# Tuning a minibinder against a SnoaL-like protein

The target is a SnoaL-like domain-containing protein from Actinomycetes.

Target sequence: MALRAYMAGMDSRYPERTLDLLEPDFRFLIALPGREVTGKSREDFAAYIAGRNPVDRAHEILRHSRDGDVETVYGVVTEGGRYTGSFLSAAVISPGGLLARYQSFFTTSFELVDWARPDDRSRV

Starting binder sequence: SRRRRFVRQVRRYYRRFRAAVDAGDTAEAARIGEEFRDFDYAAGVNLADFSEEDAAFIYRVRYEIILHLIRYARAQQ

Here is the predicted structure of the unmutated complex.
């Protein structure tokens, strides 16, 4: 699943390595509270990465589907293990398995699906 | 003062990075760039906590270094 690899790359210590998962003319919209970030190339996405705070961020995928060449995911975001919000992302996957187009929405004020962090369960 | 120490370290990394780039030593610039990325991650700062001037500087350094790392990696293929 291409979006799972994308999220793992973006959650890693070196998110710029995620650029290898993208088409050269990767087109994207990232909607965040109060602003949108858009671009039409890997380089535009590198500029977005440069503006992100380097934190222990994790995208926890709770639901996923694929319809043809479109992958869709819903999940939650944690920072340092603490819930910060929920997200919905969709991507068009190229014949070569790279992300060609990407759209995401993030909010701090709504959860579509009930979530219990694995760390909050009694597991050691 | 933690923010001031961070900006001072970013400036030191950038000076080393620029010196390597200006000397044409793309491998050394990449090594310095990776050291900086590790330092930046470990510091865990929030750009919103900085003045507009300092935040813009940090952003510019990150962007230049990220682009160099990408270009260097591709040139090795």
């Amino acid at each position: 699943m291409a979006l799972r690899a994308y999220m793992a790359g973006m959650d890693s210590r070196y998110p710029e390595r995620t650029l290898d998962l993208l088409e050269p003319d990767f087109r994207f919209l990232i909607a965040l509270p109060g602003r949108e970030v858009t671009g039409k190339s890997r380089e535009d996405f590198a500029a977005y990465i440069a503006g992100r705070n380097p934190v222990d961020r994790a995208h926890e995928i709770l639901r996923h589907s694929r319809d043809g060449d479109v992958e869709t995911v819903y999940g939650v975001v944690t920072e340092g293990g603490r819930y910060t919000g929920s997200f919905l992302s969709a991507a068009v996957i190229s014949p070569g398995g790279l992300l060609a187009r990407y759209q995401s929405f993030f909010t701090t004020s709504f959860e579509l699906v009930d979530w219990a962090r694995p760390d909050d369960r009694s597991r050691v | 003062s933690r923010r001031r120490r961070f900006v001072r370290q970013v400036r030191r990394y950038y000076r080393r990075f620029r010196a390597a780039v200006d000397a044409g030593d793309t491998a050394e610039a990449a090594r310095i760039g990776e050291e900086f990325r590790d330092f930046d991650y470990a510091a865990g700062v929030n750009l919103a906590d900085f003045s507009e001037e300092d935040a813009a500087f940090i952003y510019r350094v990150r962007y230049e270094i990220i682009l160099h790392l990408i270009r260097y990696a591709r040139a090795q293929q």

All structures and effects on binding described here come from computational prediction, and none from measurement at the bench.

## Helices 2 and 3 of the binder

The first mutant is D38I, in binder helix 2, where the aspartate lies against target Y14 and hydrogen-bonds to it. With this change, predicted binding goes down. The model cannot place the mutant reliably, but an isoleucine side chain cannot hydrogen-bond, so losing the polar group is a plausible cause. The starting design remains the parent sequence, the best so far and the base for the next mutant.

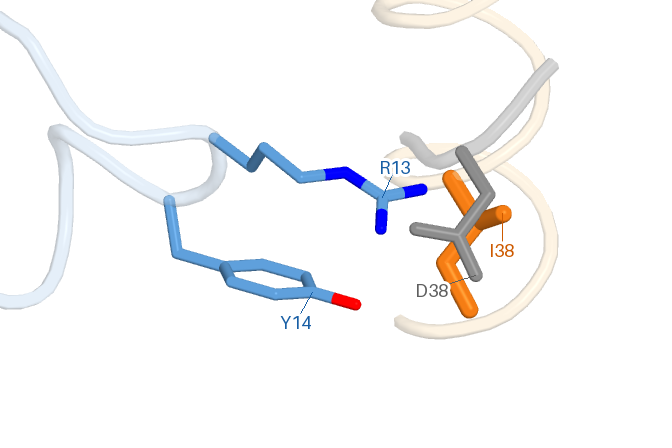
D38I beside target R13 and Y14, with the old side chain in gray, the new one in orange and target residues in blue. In every panel, a dashed line is a polar contact in that particular model; some don't hold up in repeat predictions, and the text doesn't count them.

D38E/Y63L/H68F lengthens that same acid and alters helix 3, where Y63 rests on target A46, A47 and A50 and H68 has no regular partner. This mutant is predicted to be about on par with the parent sequence and is not kept. Its pose is uncertain, though retaining an acid at 38 and a sizeable nonpolar surface at 63 may be enough.

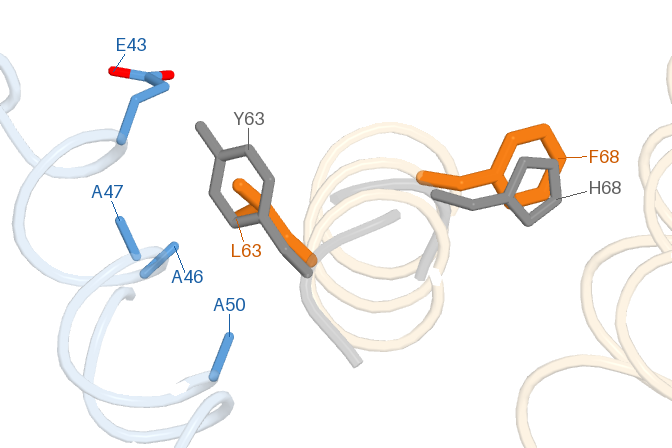
Y63L and H68F, with target E43, A46, A47 and A50.

D38L/Y41E/I66E again replaces the aspartate facing target Y14, along with Y41, which touches target R13 and P54, and I66, which touches target E16 and A50. The model suggests that binding loosens. No dependable pose emerges, but a glutamate at 66 would bring negative charge up to target E16, one of several possible costs.

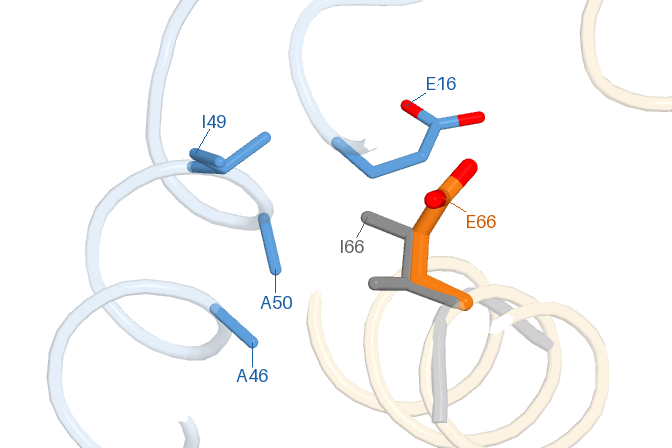
I66E overlaid on the parent's pose, with target E16, A46, I49 and A50.

Y59N/L67Y/R74D runs along helix 3. Y59 hydrogen-bonds to the backbone of target A47 and covers target A50 and G51, L67 grazes target E43 and A46, and R74 forms a salt bridge with target D20 while lying against target R42. Predicted binding drops, and the placement is unreliable. Losing the ring at 59 could be responsible, as could turning the salt bridge into a pair of acids.

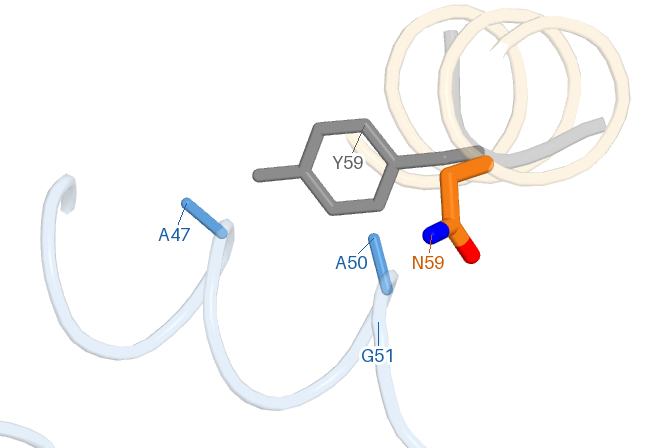
Y59N near target A47, A50 and G51.

Y59F removes only the hydroxyl, the group that reaches the backbone of target A47. The prediction is a better binder, and it becomes the parent sequence. F59 lies over target A47, A50 and G51, while binder Y41 loses touch with target P54. Alanine and glycine offer a low surface with no polar side chains, so I suspect it suits a plain ring, and that the hydrogen bond did not repay the cost of stripping water from the hydroxyl.

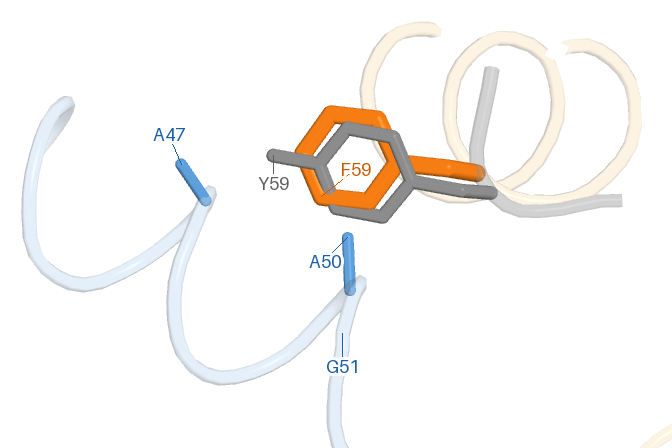
Y59F near target A47, A50 and G51.

## The binder's loop and the middle of helix 3

In L47V/Y63F/I66A, the original loop leucine makes a backbone hydrogen bond with target N53. In the current parent, Y63 touches target A46 and A47 and bonds to the backbone of target E43, and I66 sits among target E16, I49 and A50. Modeled binding loosens sharply, with no trustworthy pose. Alanine at 66 probably leaves a gap, although the other changes may contribute.

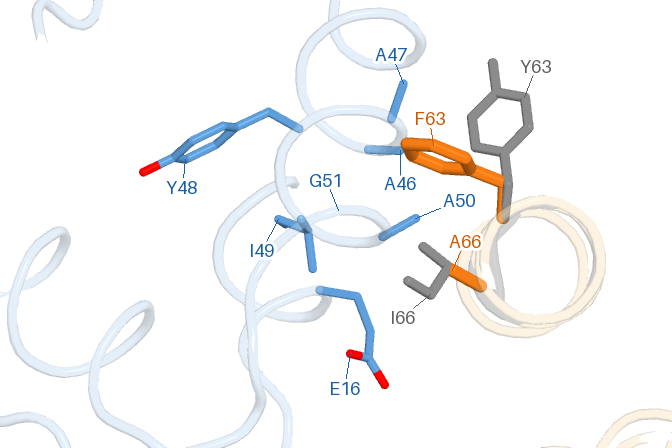
Y63F and I66A overlaid on the parent's pose, with target E16 and A46 through G51.

Y41E/N46Y/R62Y replaces the ring against target R13, the loop asparagine that hydrogen-bonds to target N53, and the arginine that bonds to the backbone of target A50 and R52. Predicted binding falls a long way. There is no reliable complex to inspect, but tyrosines are unlikely to reproduce the hydrogen-bond geometry of either N46 or R62.

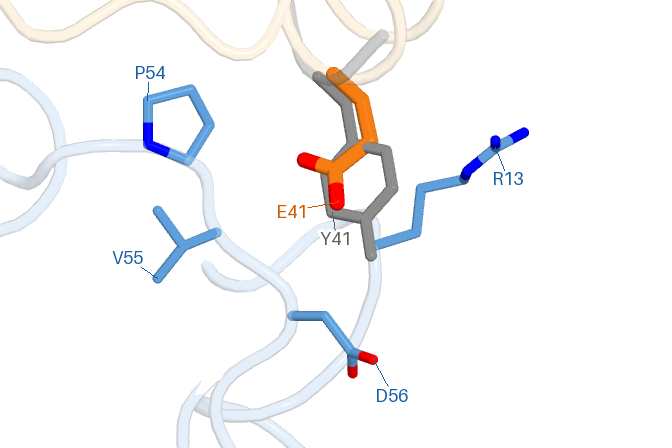
Y41E overlaid on the parent's pose, with target R13, P54, V55 and D56.

L67W enlarges a side chain that only brushes target E43 and A46. It is predicted to be a poorer binder than the parent sequence. The tryptophan does settle against both residues, but over on helix 2, D38 loses its hydrogen bond to target Y14 and Y41 picks up target V55 and D56. My reading is that the bulky ring shifts the binder, so a local gain is paid for elsewhere.

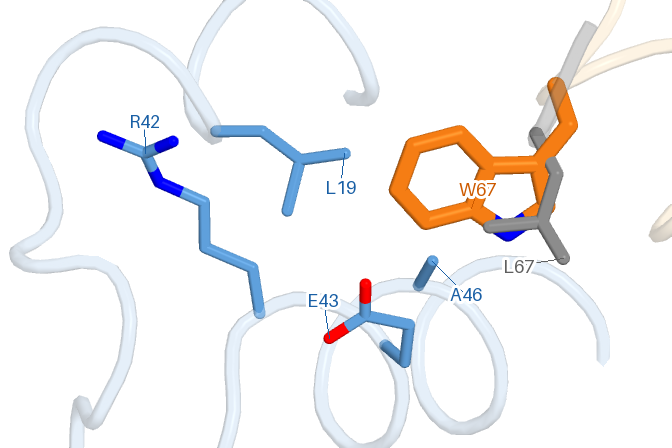
L67W with target L19, R42, E43 and A46.

R60N changes a helix 3 arginine that has no lasting contact with the target. The modeled complex suggests essentially unchanged binding, and the parent sequence stays. The asparagine finds no partner either, as one would expect of a position outside the interface.

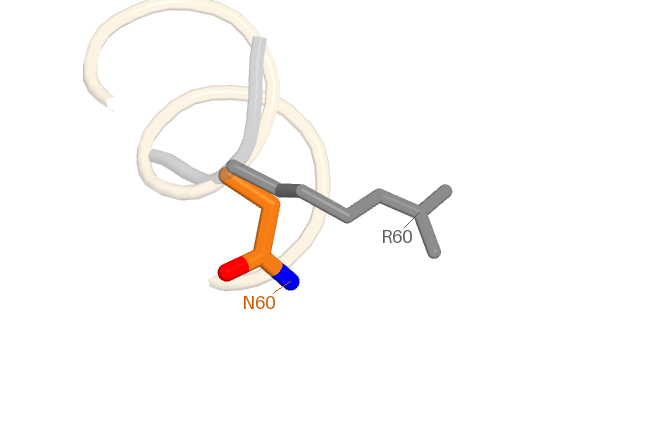
R60N, with no target residue close enough to be drawn.

Y41H/Y63F/I66W alters the ring beside target R13, the tyrosine over target A46 and A47, and the isoleucine among target E16, I49 and A50. Computed binding goes down steeply, and the pose is unresolved. Tryptophan may be too large for the space at 66, though this mutant cannot separate that from the other changes.

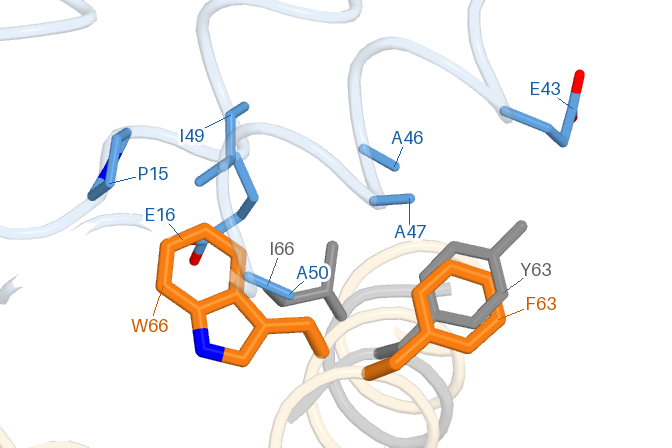
Y63F and I66W, with target residues including E16, E43, A46, A47, I49 and A50.

R62M changes only the arginine that leans on target A50 and hydrogen-bonds to the backbone of target A50 and R52. The mutant is predicted to be a far poorer binder, and the model finds no convincing placement. Methionine keeps a long, flexible chain but cannot donate hydrogen bonds. The likely inference is that the guanidinium group anchors the binder to backbone carbonyls exposed where the target helix ends.

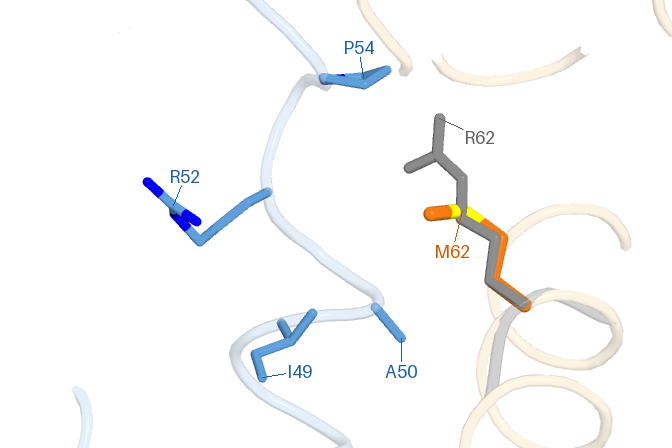
R62M overlaid on the parent's pose, with target I49, A50, R52 and P54.

## Around target E16, L19 and D20

L47N/I66Y/Q77D changes the loop residue whose backbone bonds to target N53, the isoleucine against target E16, I49 and A50, and a terminal glutamine with no steady partner. The model points to much looser binding and leaves the pose in doubt. A backbone bond can in principle survive a new side chain, so I lean toward crowding by Y66, without excluding a disturbed loop.

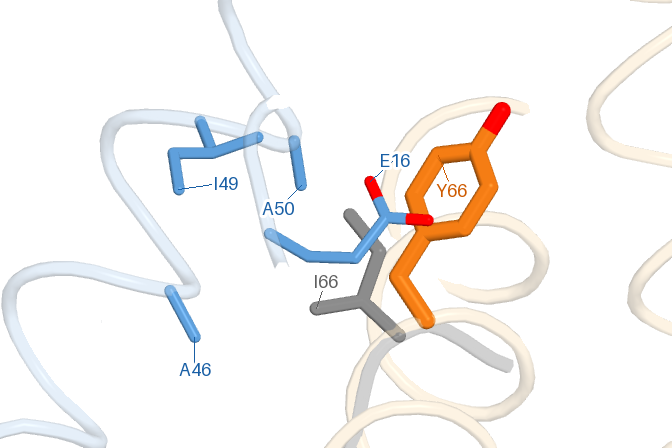
I66Y overlaid on the parent's pose, with target E16, A46, I49 and A50.

In D38A/D40L/R74G, the outgoing D38 hydrogen-bonds to target Y14, D40 just reaches target P54, and R74 pairs with target D20 close to the like charge of target R42. Predicted binding drops heavily. The new contacts cannot be read with confidence, but polar links are removed from both helices, and glycine may also fray the end of helix 3.

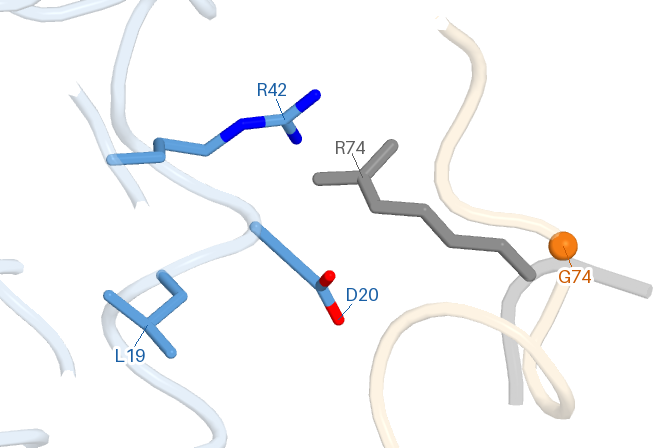
R74G with target L19, D20 and R42.

R16Q/T26A/I70F combines changes at binder R16 and T26, neither in steady contact with the target, with one at I70, which touches target L19. This is predicted to be a far better binder and becomes the parent sequence. F70 spans target L19, D20 and R42, and binder L67 now rests against target A46. Q16 and A26 still make no lasting contact, so broader packing by the ring is the likeliest explanation, although no mutant tests I70F alone.

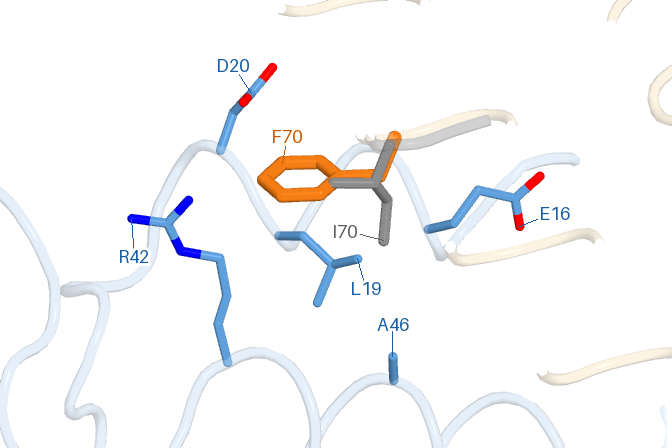
I70F with target E16, L19, D20, R42 and A46.

R37Q/Y41R/F70W replaces that new ring, together with Y41 beside target R13, and R37, which lies on target Y14 and forms a salt bridge with target E16. The modeled complex suggests little change in binding, so the parent sequence stands. Q37 hydrogen-bonds to target E16, and R41 reaches target P54 and the backbone of target R13, despite their like charges. W70 covers target E16, L19 and R42 and bonds to target D20, while binder L69 meets target E16. Against this, D38 lets go of target Y14 and N46 loses its hydrogen bond to target N53. Gains and losses seem to cancel.

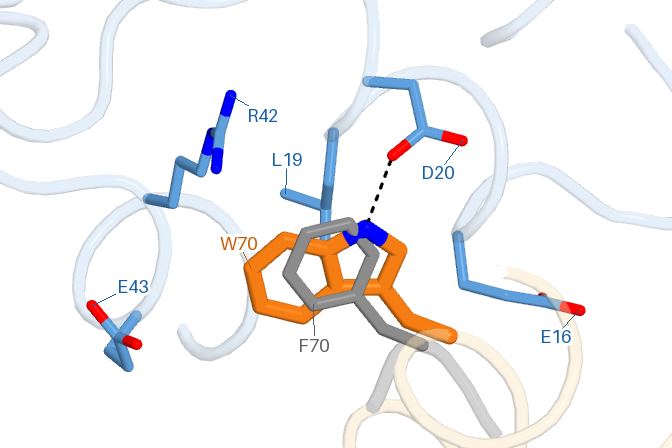
F70W with target E16, L19, D20, R42 and E43.

## The target backbone at A50 and R52

R62M is now made in the parent carrying F70, where the arginine still bonds to the backbone of target A50 and R52. Predicted binding again goes far down, with no reliable pose. The packing farther along helix 3 apparently cannot substitute for these hydrogen bonds.

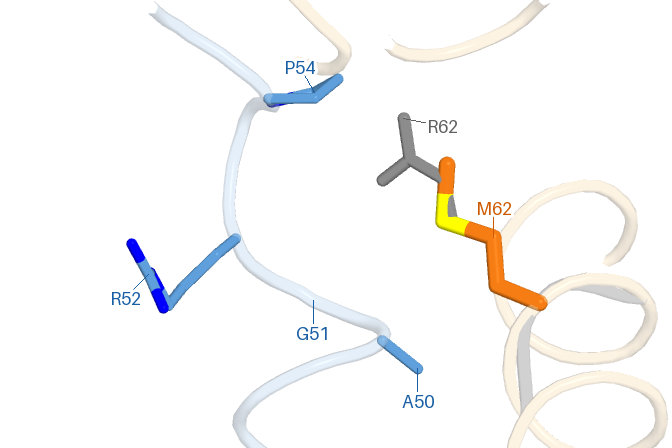
R62M overlaid on the parent's pose, with target A50, G51, R52 and P54.

## The interface as a whole

The best design carries R16Q/T26A/Y59F/I70F and is predicted to bind far better than the start, with a confidently modeled interface.

Final sequence: SRRRRFVRQVRRYYRQFRAAVDAGDAAEAARIGEEFRDFDYAAGVNLADFSEEDAAFIFRVRYEIILHLFRYARAQQ

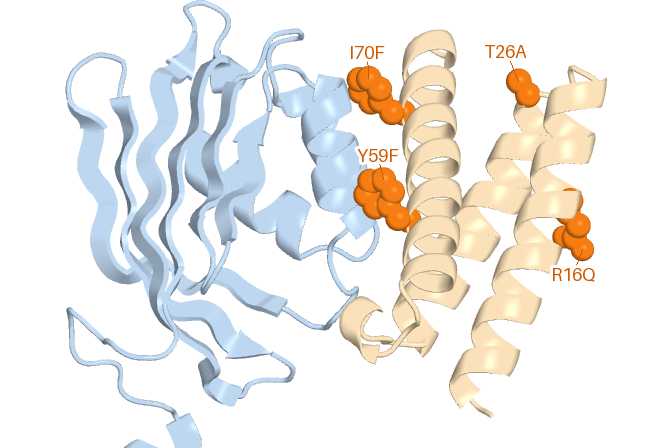
The final complex, with the target in pale blue, the binder in pale orange and side chains that differ from the start as orange spheres.

The predictions favor a binder whose helix 3 presents a largely nonpolar face, anchored by an arginine at 62 that bonds to the backbone of target A50 and R52. They prefer phenylalanine to tyrosine at 59, over target A47, A50 and G51, and probably an aromatic ring at 70, against target L19, D20 and R42. Between these, medium-sized aliphatic residues fare best: leucine at 67 and isoleucine at 66, though 66 is only ever changed alongside other positions. Y63 covers target A46 and A47, and leucine there appears tolerable in one combination.

Around this core, the favored design pairs R37 with target E16, D38 with target R13 and Y14, Y41 with target R13, the N46 and L47 loop with target N53, and R74 with target D20. Some of these contacts seem exchangeable if others replace them. The predictions argue most clearly against methionine at 62, isoleucine at 38 and tryptophan at 67. More tentatively, they discourage a tiny, acidic or aromatic residue at 66 and the loss of the positive charge at 74.